# A nanobody against a helix-turn-helix DNA-binding domain protein

The target is a helix-turn-helix DNA-binding domain protein from Ruthgordonvirinae, or possibly one domain of it.

Target sequence: MIETATLRIDYDEVRKAMKRNGIRSVQTLADDWIGVSLSTLNRQLCGREAPTHAVIAGLVSRLGIRYDRLLVLHDDAVPPASSKKTRTVAA

Starting nanobody, numbered sequentially along the chain: QVQLVESGGGLVQPRGSLRLSCAASGFTSSIFLVSWYRQAPGKEREMVSTIYISSGLTNYSDSVKGRFTISRDNAKNTVYLHMNSLKPEDTAVYYCNAFTRSSEPWGQGTQVTVSS

Modelled complex:
């Protein structure tokens, strides 16, 4: 109901994990490692869409990315309490 | 907001080559990936190639693999599509598309015609 913050995927961590696992394309990651459409994965990797359970689970379990490295809390509306860790996606 | 301008289209003979350019302006640091699409008359628009801006990773449709190369010049905020071994079936309007966190701006397109 109330939207004060969103989770985002740290694409740089995904890219590093792809290199470690020999995954050479985002298409292969989507099709063979996670099992979602490329369009769905792109929306979540760029932060347009909140990451889904399936994508998070695939990245953590199949690519071996730690939760605390993979997910970044992005606070679109800061509550009276202090803001939490955020990361800016660089172009 | 991001604006895209395509250039480089034209009339070319079969087996010829062309290089398309997609010049980006505005808030270009927000671009996650750039894709080239094409649409021939009476057909659905189809993906041709994609480049992920920060990683440099690329994808190609099966119909263009081995003939087309997508690349990026960071200094010029420009993405290129180098098309080799052109065939009449490559005739289409070519569009570039940027995929950002909040939007998917399109260019206006550039016509490529491969004559017989």

All structures and shifts in binding described here are computed, and none has been confirmed by measurement.

## CDR2 and CDR3 against the target's helices

Is it correct to say that a binder with Leu57→Asp, Asn59→Thr and Ser103→Tyr outperforms the starting design?

No, it is predicted to underperform. Originally, Leu57 rests against target Met18, Asn59 grazes target Ser25, Gln27 and Leu38, and the Ser103 backbone hydrogen-bonds to target Arg48. The variant cannot be placed reliably on the target. A charge beside the greasy methionine may be the cost, but no change is tested alone. The starting design remains the reference, the best design so far, on which each step builds.

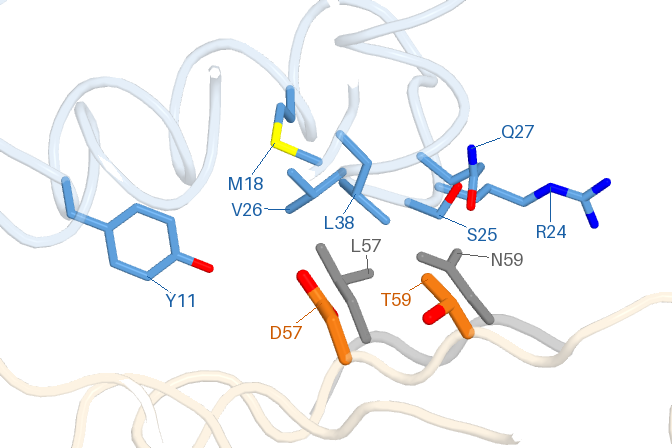
Leu57→Asp and Asn59→Thr near target Met18, Ser25, Gln27 and Leu38, with old side chains gray, new ones orange and target residues blue. Each close-up shows one of several predicted models, with close polar atoms joined by dashes; some don't hold up in repeat predictions, and the text doesn't count them.

What happens to affinity when Thr28→Val and Tyr52→Phe are introduced into the binder?

Predicted affinity falls sharply, and no dependable binding pose emerges. Thr28 in CDR1 has no lasting contact, whereas Tyr52 in CDR2 lies against target Val26 and Asn42 and hydrogen-bonds to the latter. Phenylalanine keeps the ring but lacks the hydroxyl, which makes it the likelier cause.

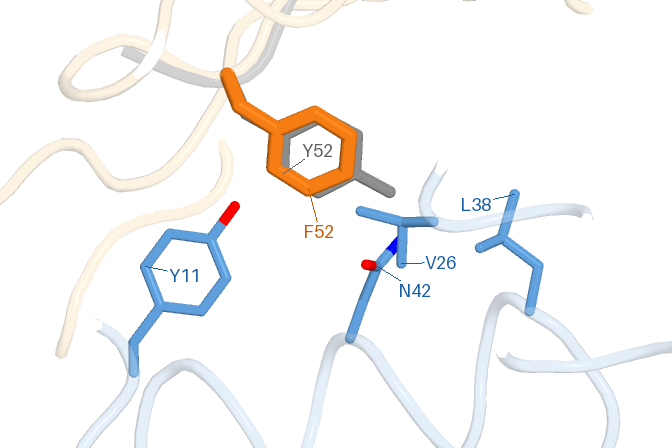
Tyr52→Phe, overlaid on the reference pose, near target Val26 and Asn42.

What do Asn59→Gln, Phe99→Gln and Arg101→Leu do to the binder's affinity?

They lower it greatly in the prediction. In CDR3, Phe99 sits against target Asn42, Arg43, Cys46 and Arg48, while Arg101 touches target Gly47 close to the like charge of target Arg8. Leucine would remove that repulsion, but any benefit appears outweighed. The variant's placement is too uncertain to show which change is responsible.

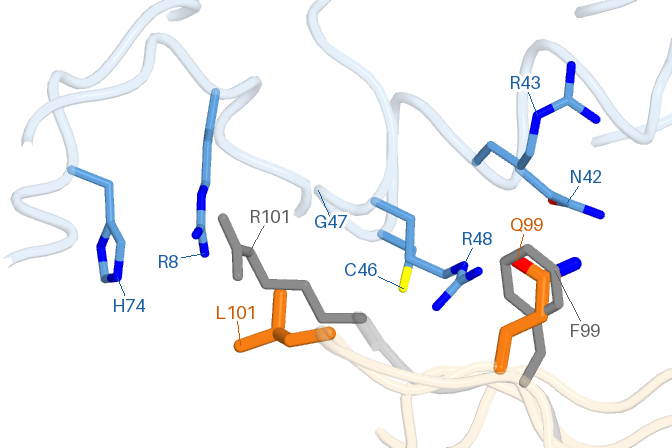
Arg101→Leu and Phe99→Gln near target Arg8, Cys46, Gly47 and Arg48.

Phe99→Thr in the binder: keep or toss?

Keep; predicted binding improves, and this becomes the reference. The small threonine gives up the ring's packing and only brushes target Cys46 and Arg48, while the backbone of binder Ser102 gains a hydrogen bond to that arginine. Removing bulk may let CDR3 settle more comfortably against the target's loop.

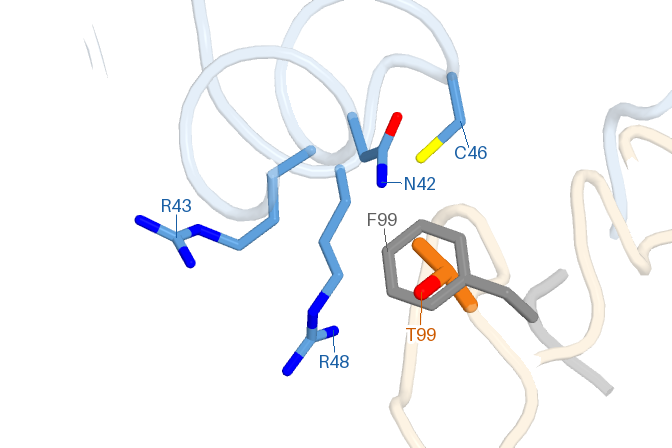
Phe99→Thr beside target Asn42, Arg43, Cys46 and Arg48.

With Ser102→Asp and Glu104→Asp, would the binder hold the target more firmly?

Yes, more firmly by prediction, and both changes carry forward. Asp104 keeps the salt bridge to target Arg48 without glutamate's packing. Position 102 loses its backbone hydrogen bond to that arginine, while binder Thr100 and Ser103 regain theirs. The added negative charge suits an arginine, and the shorter acid may reposition the loop, but this step cannot separate the two effects.

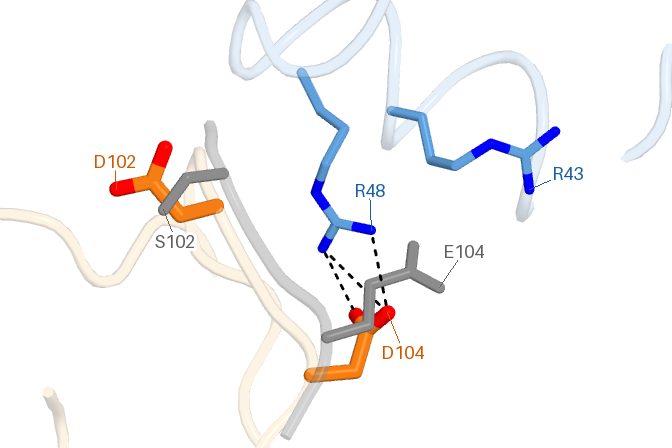
Glu104→Asp and Ser102→Asp near target Arg43 and Arg48.

## Around target Tyr11, Met18 and Arg48

Is it correct to say that the binder's Ser54→Gln variant outperforms the reference?

No, it underperforms in the model. Ser54 in CDR2 lightly touches target Tyr11, and the longer glutamine finds no stable partner. So small a difference in contacts does not readily explain the loss.

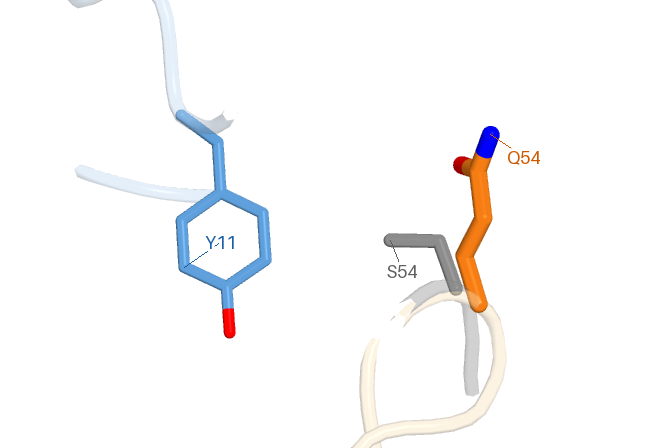
Ser54→Gln near target Tyr11.

What happens to affinity when Asp102→Ser is introduced into the binder?

Computed affinity holds about steady, and the reference retains Asp102. Either residue only skims target Arg48, so the charge here seems to matter little. This points to Glu104→Asp as the more useful half of the earlier pair.

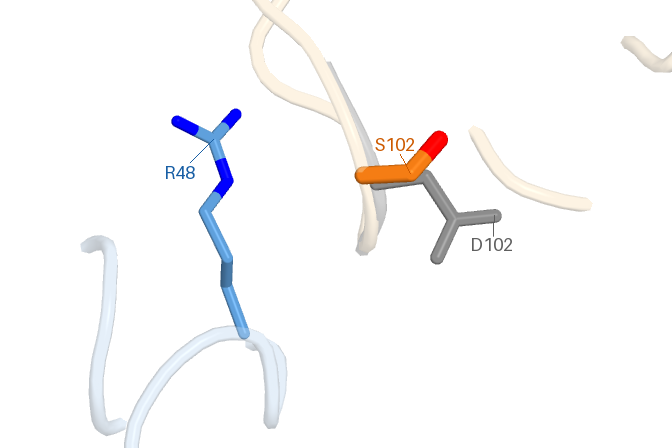
Asp102→Ser beside target Arg48.

What do Tyr52→Phe, Leu57→Asp and Asp104→Glu do to the binder's affinity?

They lower predicted affinity steeply, leaving no trustworthy pose. Glutamate has already proved able to pair with target Arg48 in the models, so suspicion falls on CDR2. There the binder loses both the hydroxyl facing target Asn42 and the hydrophobic side chain on target Met18.

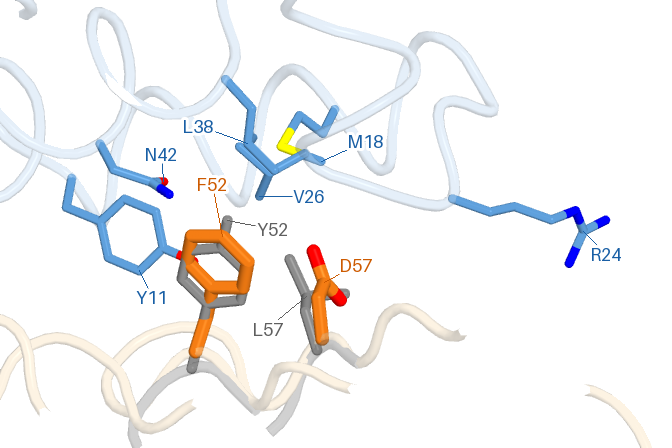
Tyr52→Phe and Leu57→Asp, overlaid on the reference pose, near target Met18, Val26 and Asn42.

Phe32→His, Thr58→Ile and Asp104→Leu in the binder: keep or toss?

Toss; modelled binding becomes far worse and the pose uncertain. Phe32 in CDR1 nestles against target Tyr11, Leu45 and Cys46, a largely nonpolar patch that probably suits histidine less well. Leucine at 104 cannot form the salt bridge to target Arg48. Either loss could matter more than replacing Thr58, which merely grazes target Ser25.

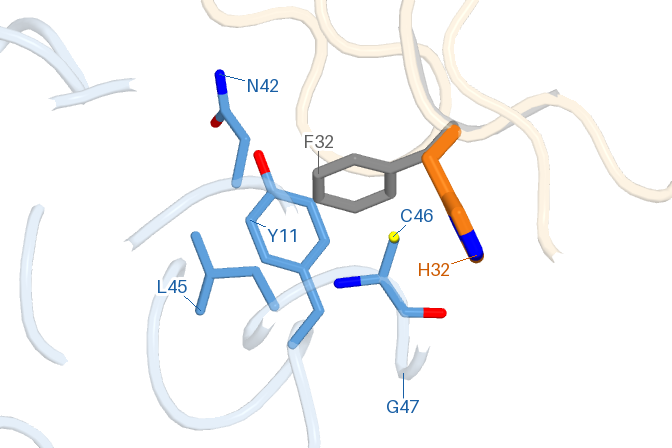
Phe32→His, overlaid on the reference pose, near target Tyr11, Leu45 and Cys46.

Given Ser55→Ala, Asn59→Thr and Asp104→Tyr, would the binder grip more firmly?

No, it is expected to grip far less firmly, and its position is unresolved. Ser55 lies against target Tyr11 and Arg15 and hydrogen-bonds to the tyrosine. Alanine removes its hydroxyl, and tyrosine at 104 removes the charge that pairs with target Arg48. Neither effect can be separated from the change at the lightly engaged Asn59.

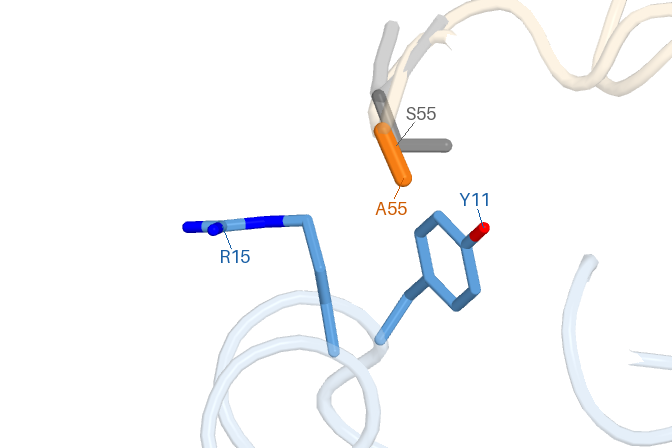
Ser55→Ala, overlaid on the reference pose, near target Tyr11 and Arg15.

Is it correct to say that a binder with Thr28→Val, Tyr52→Phe and Asp104→Ser outperforms the reference?

No, it is predicted to fall far short, with no credible pose. The first two changes have already fared poorly together, probably through losing the hydrogen bond to target Asn42. A neutral serine also forfeits the salt bridge to target Arg48.

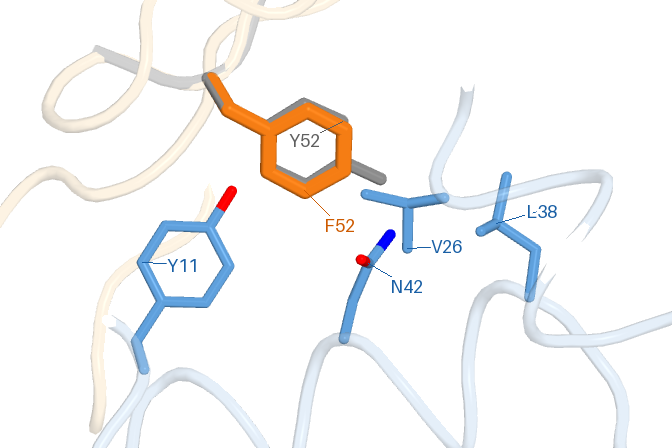
Tyr52→Phe, overlaid on the reference pose, among target Tyr11, Val26, Leu38 and Asn42.

What happens to affinity when the binder takes on Leu57→Asp, Thr99→Phe and Asp102→Ser?

Predicted affinity drops a long way, and the binder shifts on the target. Asp57 loses leucine's contact with target Met18 and finds no replacement. Phe99 again covers target Asn42, Arg43, Cys46 and Arg48, an arrangement that earlier did less well than threonine. Since Asp102→Ser alone is neutral, positions 57 and 99 are the likely causes.

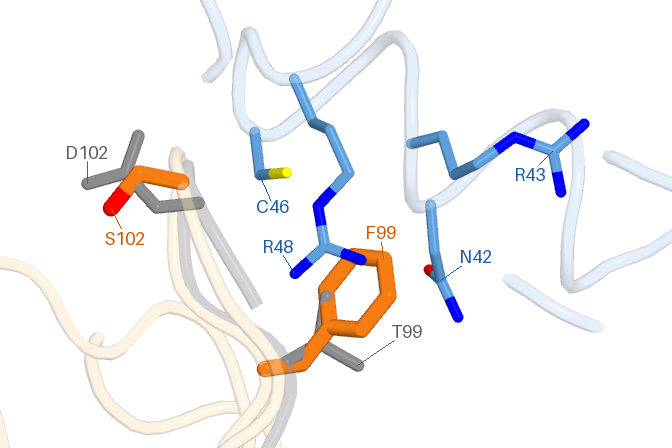
Thr99→Phe and Asp102→Ser near target Asn42, Arg43, Cys46 and Arg48.

What do Ser54→Gln, Ser55→Gly and Asp104→Glu do to the binder's affinity?

They raise it in the prediction, and all three enter the reference. Gln54 now leans on target Tyr11 and hydrogen-bonds to target Asp12. Gly55 gives up serine's bond to that tyrosine and only brushes target Arg15, which binder Leu57 now presses against. In CDR3, Glu104 adds packing to the salt bridge with target Arg48, and backbone bonding to that arginine moves from binder Thr100 and Ser103 to Asp102.

Ser54→Gln is unfavorable alone, so its surroundings evidently matter. A flexible glycine next door may let CDR2 turn the glutamine toward the target helix, although no variant isolates that effect.

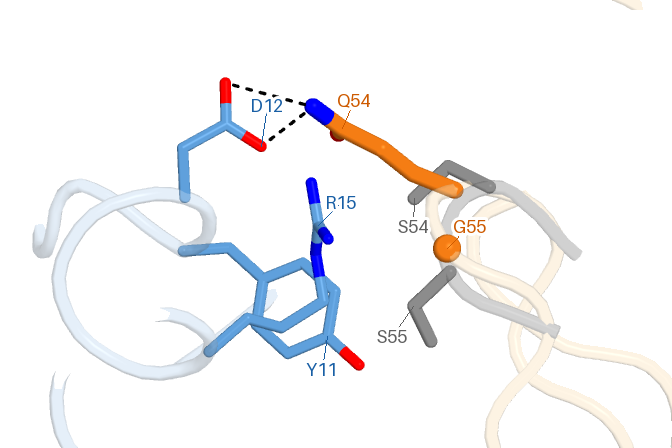
Ser54→Gln and Ser55→Gly near target Tyr11, Asp12 and Arg15.

## The aromatic contacts and their neighbors

Tyr52→Phe alone in the binder: keep or toss?

Toss; predicted binding worsens greatly, and no reliable pose remains. In the reference, Tyr52 contacts target Tyr11, Val26 and Asn42 and hydrogen-bonds to the asparagine. Only the hydroxyl is removed, which strongly suggests that this bond anchors the interface. It could also account for the earlier losses involving this change.

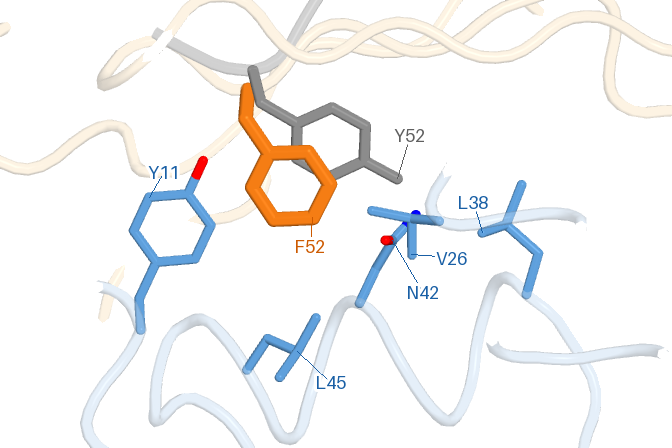
Tyr52→Phe among target Tyr11, Val26, Leu38, Asn42 and Leu45.

With Phe32→Ser, would the binder hold on more firmly?

No, far less firmly according to the model, which cannot settle on a placement. Serine is too small and polar to replace a ring lying across target Tyr11, Leu45 and Cys46. This single change supports a need for hydrophobic cover on that patch.

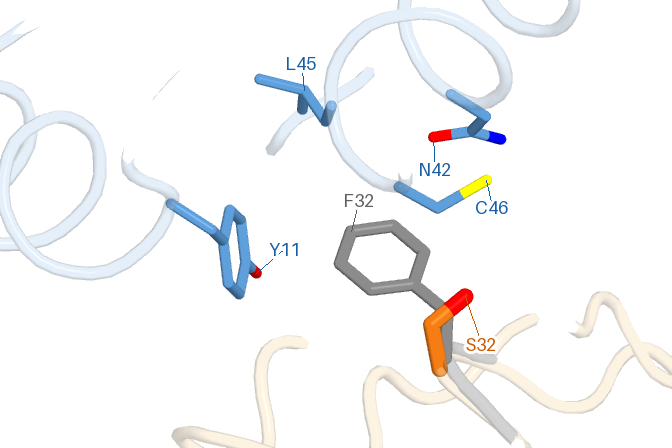
Phe32→Ser, overlaid on the reference pose, near target Tyr11, Leu45 and Cys46.

Is it correct to say that a binder with Gly55→Asn, Leu57→Ala and Arg101→Trp outperforms the reference?

No, its computed binding is much poorer and its pose doubtful. In the reference, Arg101 lies against target Arg8 and Gly47 and hydrogen-bonds to the backbone of target Cys46, despite the nearby like charge. A rigid tryptophan may not reproduce this. Alanine also shortens the reach toward target Arg15 and Met18, and asparagine may constrain CDR2, so the cause remains open.

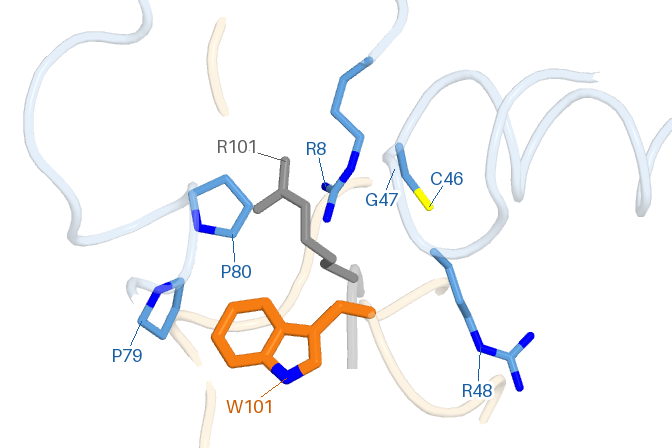
Arg101→Trp near target Arg8, Cys46, Gly47 and Arg48.

What happens to affinity when Ser29→His, Phe32→Tyr and Asn59→Tyr enter the binder?

Expected affinity falls heavily, with no convincing pose. Ser29 has no regular partner, and Asn59 only skims target Ser25, Val26, Gln27 and Leu38. Tyrosine at 32 might push a hydroxyl into the patch around target Leu45, or the larger residue at 59 might crowd the interface. The contacts cannot decide between these explanations.

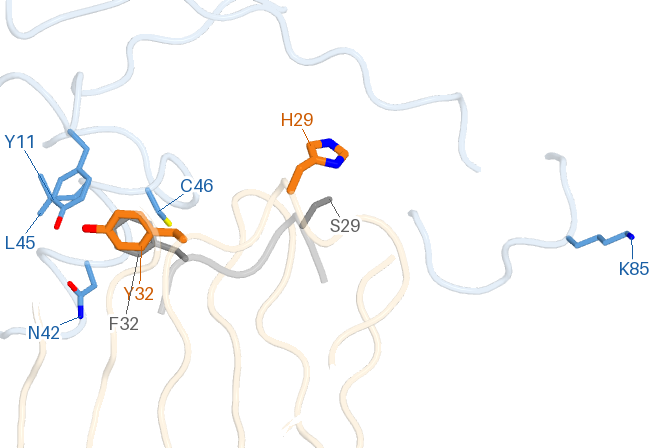
Phe32→Tyr and Ser29→His with target Tyr11, Leu45, Cys46 and Lys85.

What do Gly55→Asn, Leu57→Met and Arg101→Gln do to the binder's affinity?

They lower it severely in the prediction, and the binder has no clear placement. Methionine stays hydrophobic but presents a different shape to target Arg15 and Met18, while glutamine may not reach the backbone of target Cys46. Gly55→Asn recurs here, so lost flexibility is another candidate.

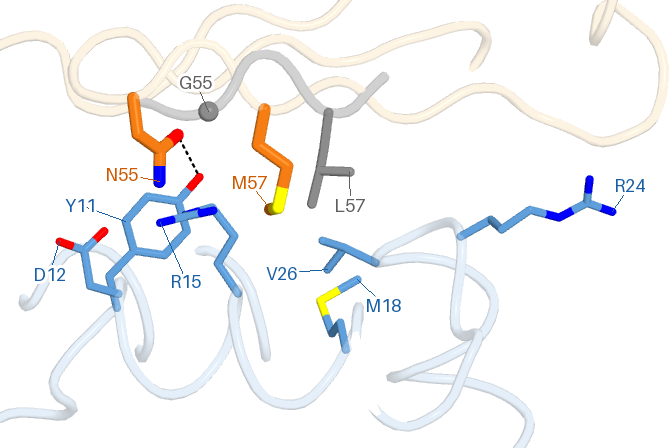
Leu57→Met and Gly55→Asn near target Tyr11, Asp12, Arg15 and Met18.

Ser29→Arg, Tyr52→Phe and Gly55→Val in the binder: keep or toss?

Toss; modelled binding is far weaker and the pose indeterminate. Losing the hydroxyl that faces target Asn42 could explain this by itself. A branched valine may also strain the turn near target Arg15, while Ser29 has no steady contact to lose.

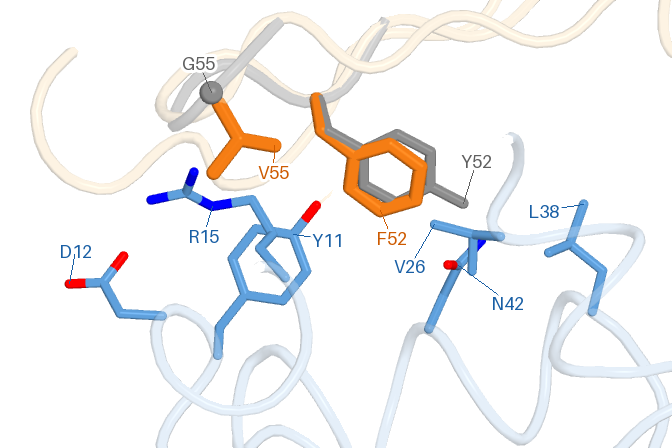
Tyr52→Phe and Gly55→Val, overlaid on the reference pose, near target Tyr11, Arg15, Val26 and Asn42.

## The whole interface

The best design carries Ser54→Gln, Ser55→Gly, Phe99→Thr and Ser102→Asp, with position 104 back at glutamate. It is predicted to bind far better than the starting design, and its interface is modelled with confidence.

Its sequence: QVQLVESGGGLVQPRGSLRLSCAASGFTSSIFLVSWYRQAPGKEREMVSTIYIQGGLTNYSDSVKGRFTISRDNAKNTVYLHMNSLKPEDTAVYYCNATTRDSEPWGQGTQVTVSS

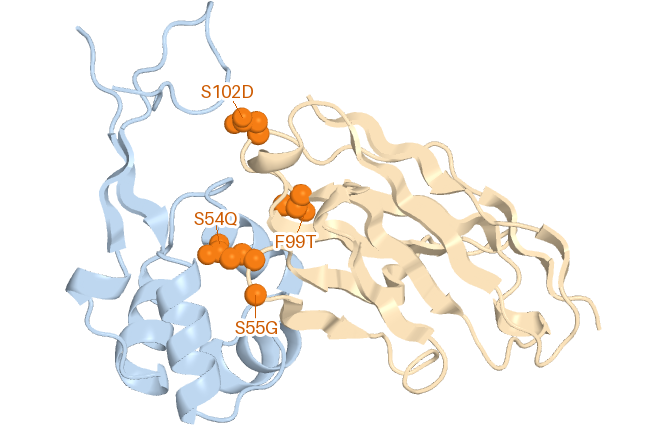
The final complex, with the target pale blue, the binder pale orange and side chains that differ from the start as orange spheres.

The predictions favor a binder built around Phe32 and Tyr52, the residues best supported by single changes. Position 32 appears to need a nonpolar ring for target Tyr11, Leu45 and Cys46, and position 52 needs tyrosine's hydroxyl for target Asn42. Elsewhere in CDR2, evidence from combined changes favors leucine at 57 against target Arg15 and Met18, and glutamine at 54 reaching target Asp12 when glycine follows it.

In CDR3, the predictions prefer a small threonine to phenylalanine at 99. They also favor an acid of either length at 104 for target Arg48, and arginine at 101 for the backbone of target Cys46, though neither position is changed alone. Position 102 accepts serine or aspartate.

The clearest changes to avoid, by prediction, are removing the binder's Tyr52 hydroxyl or Phe32 ring. Aspartate at 57, asparagine or valine at 55, and an uncharged residue at 104 also look unfavorable, but appear only alongside other changes.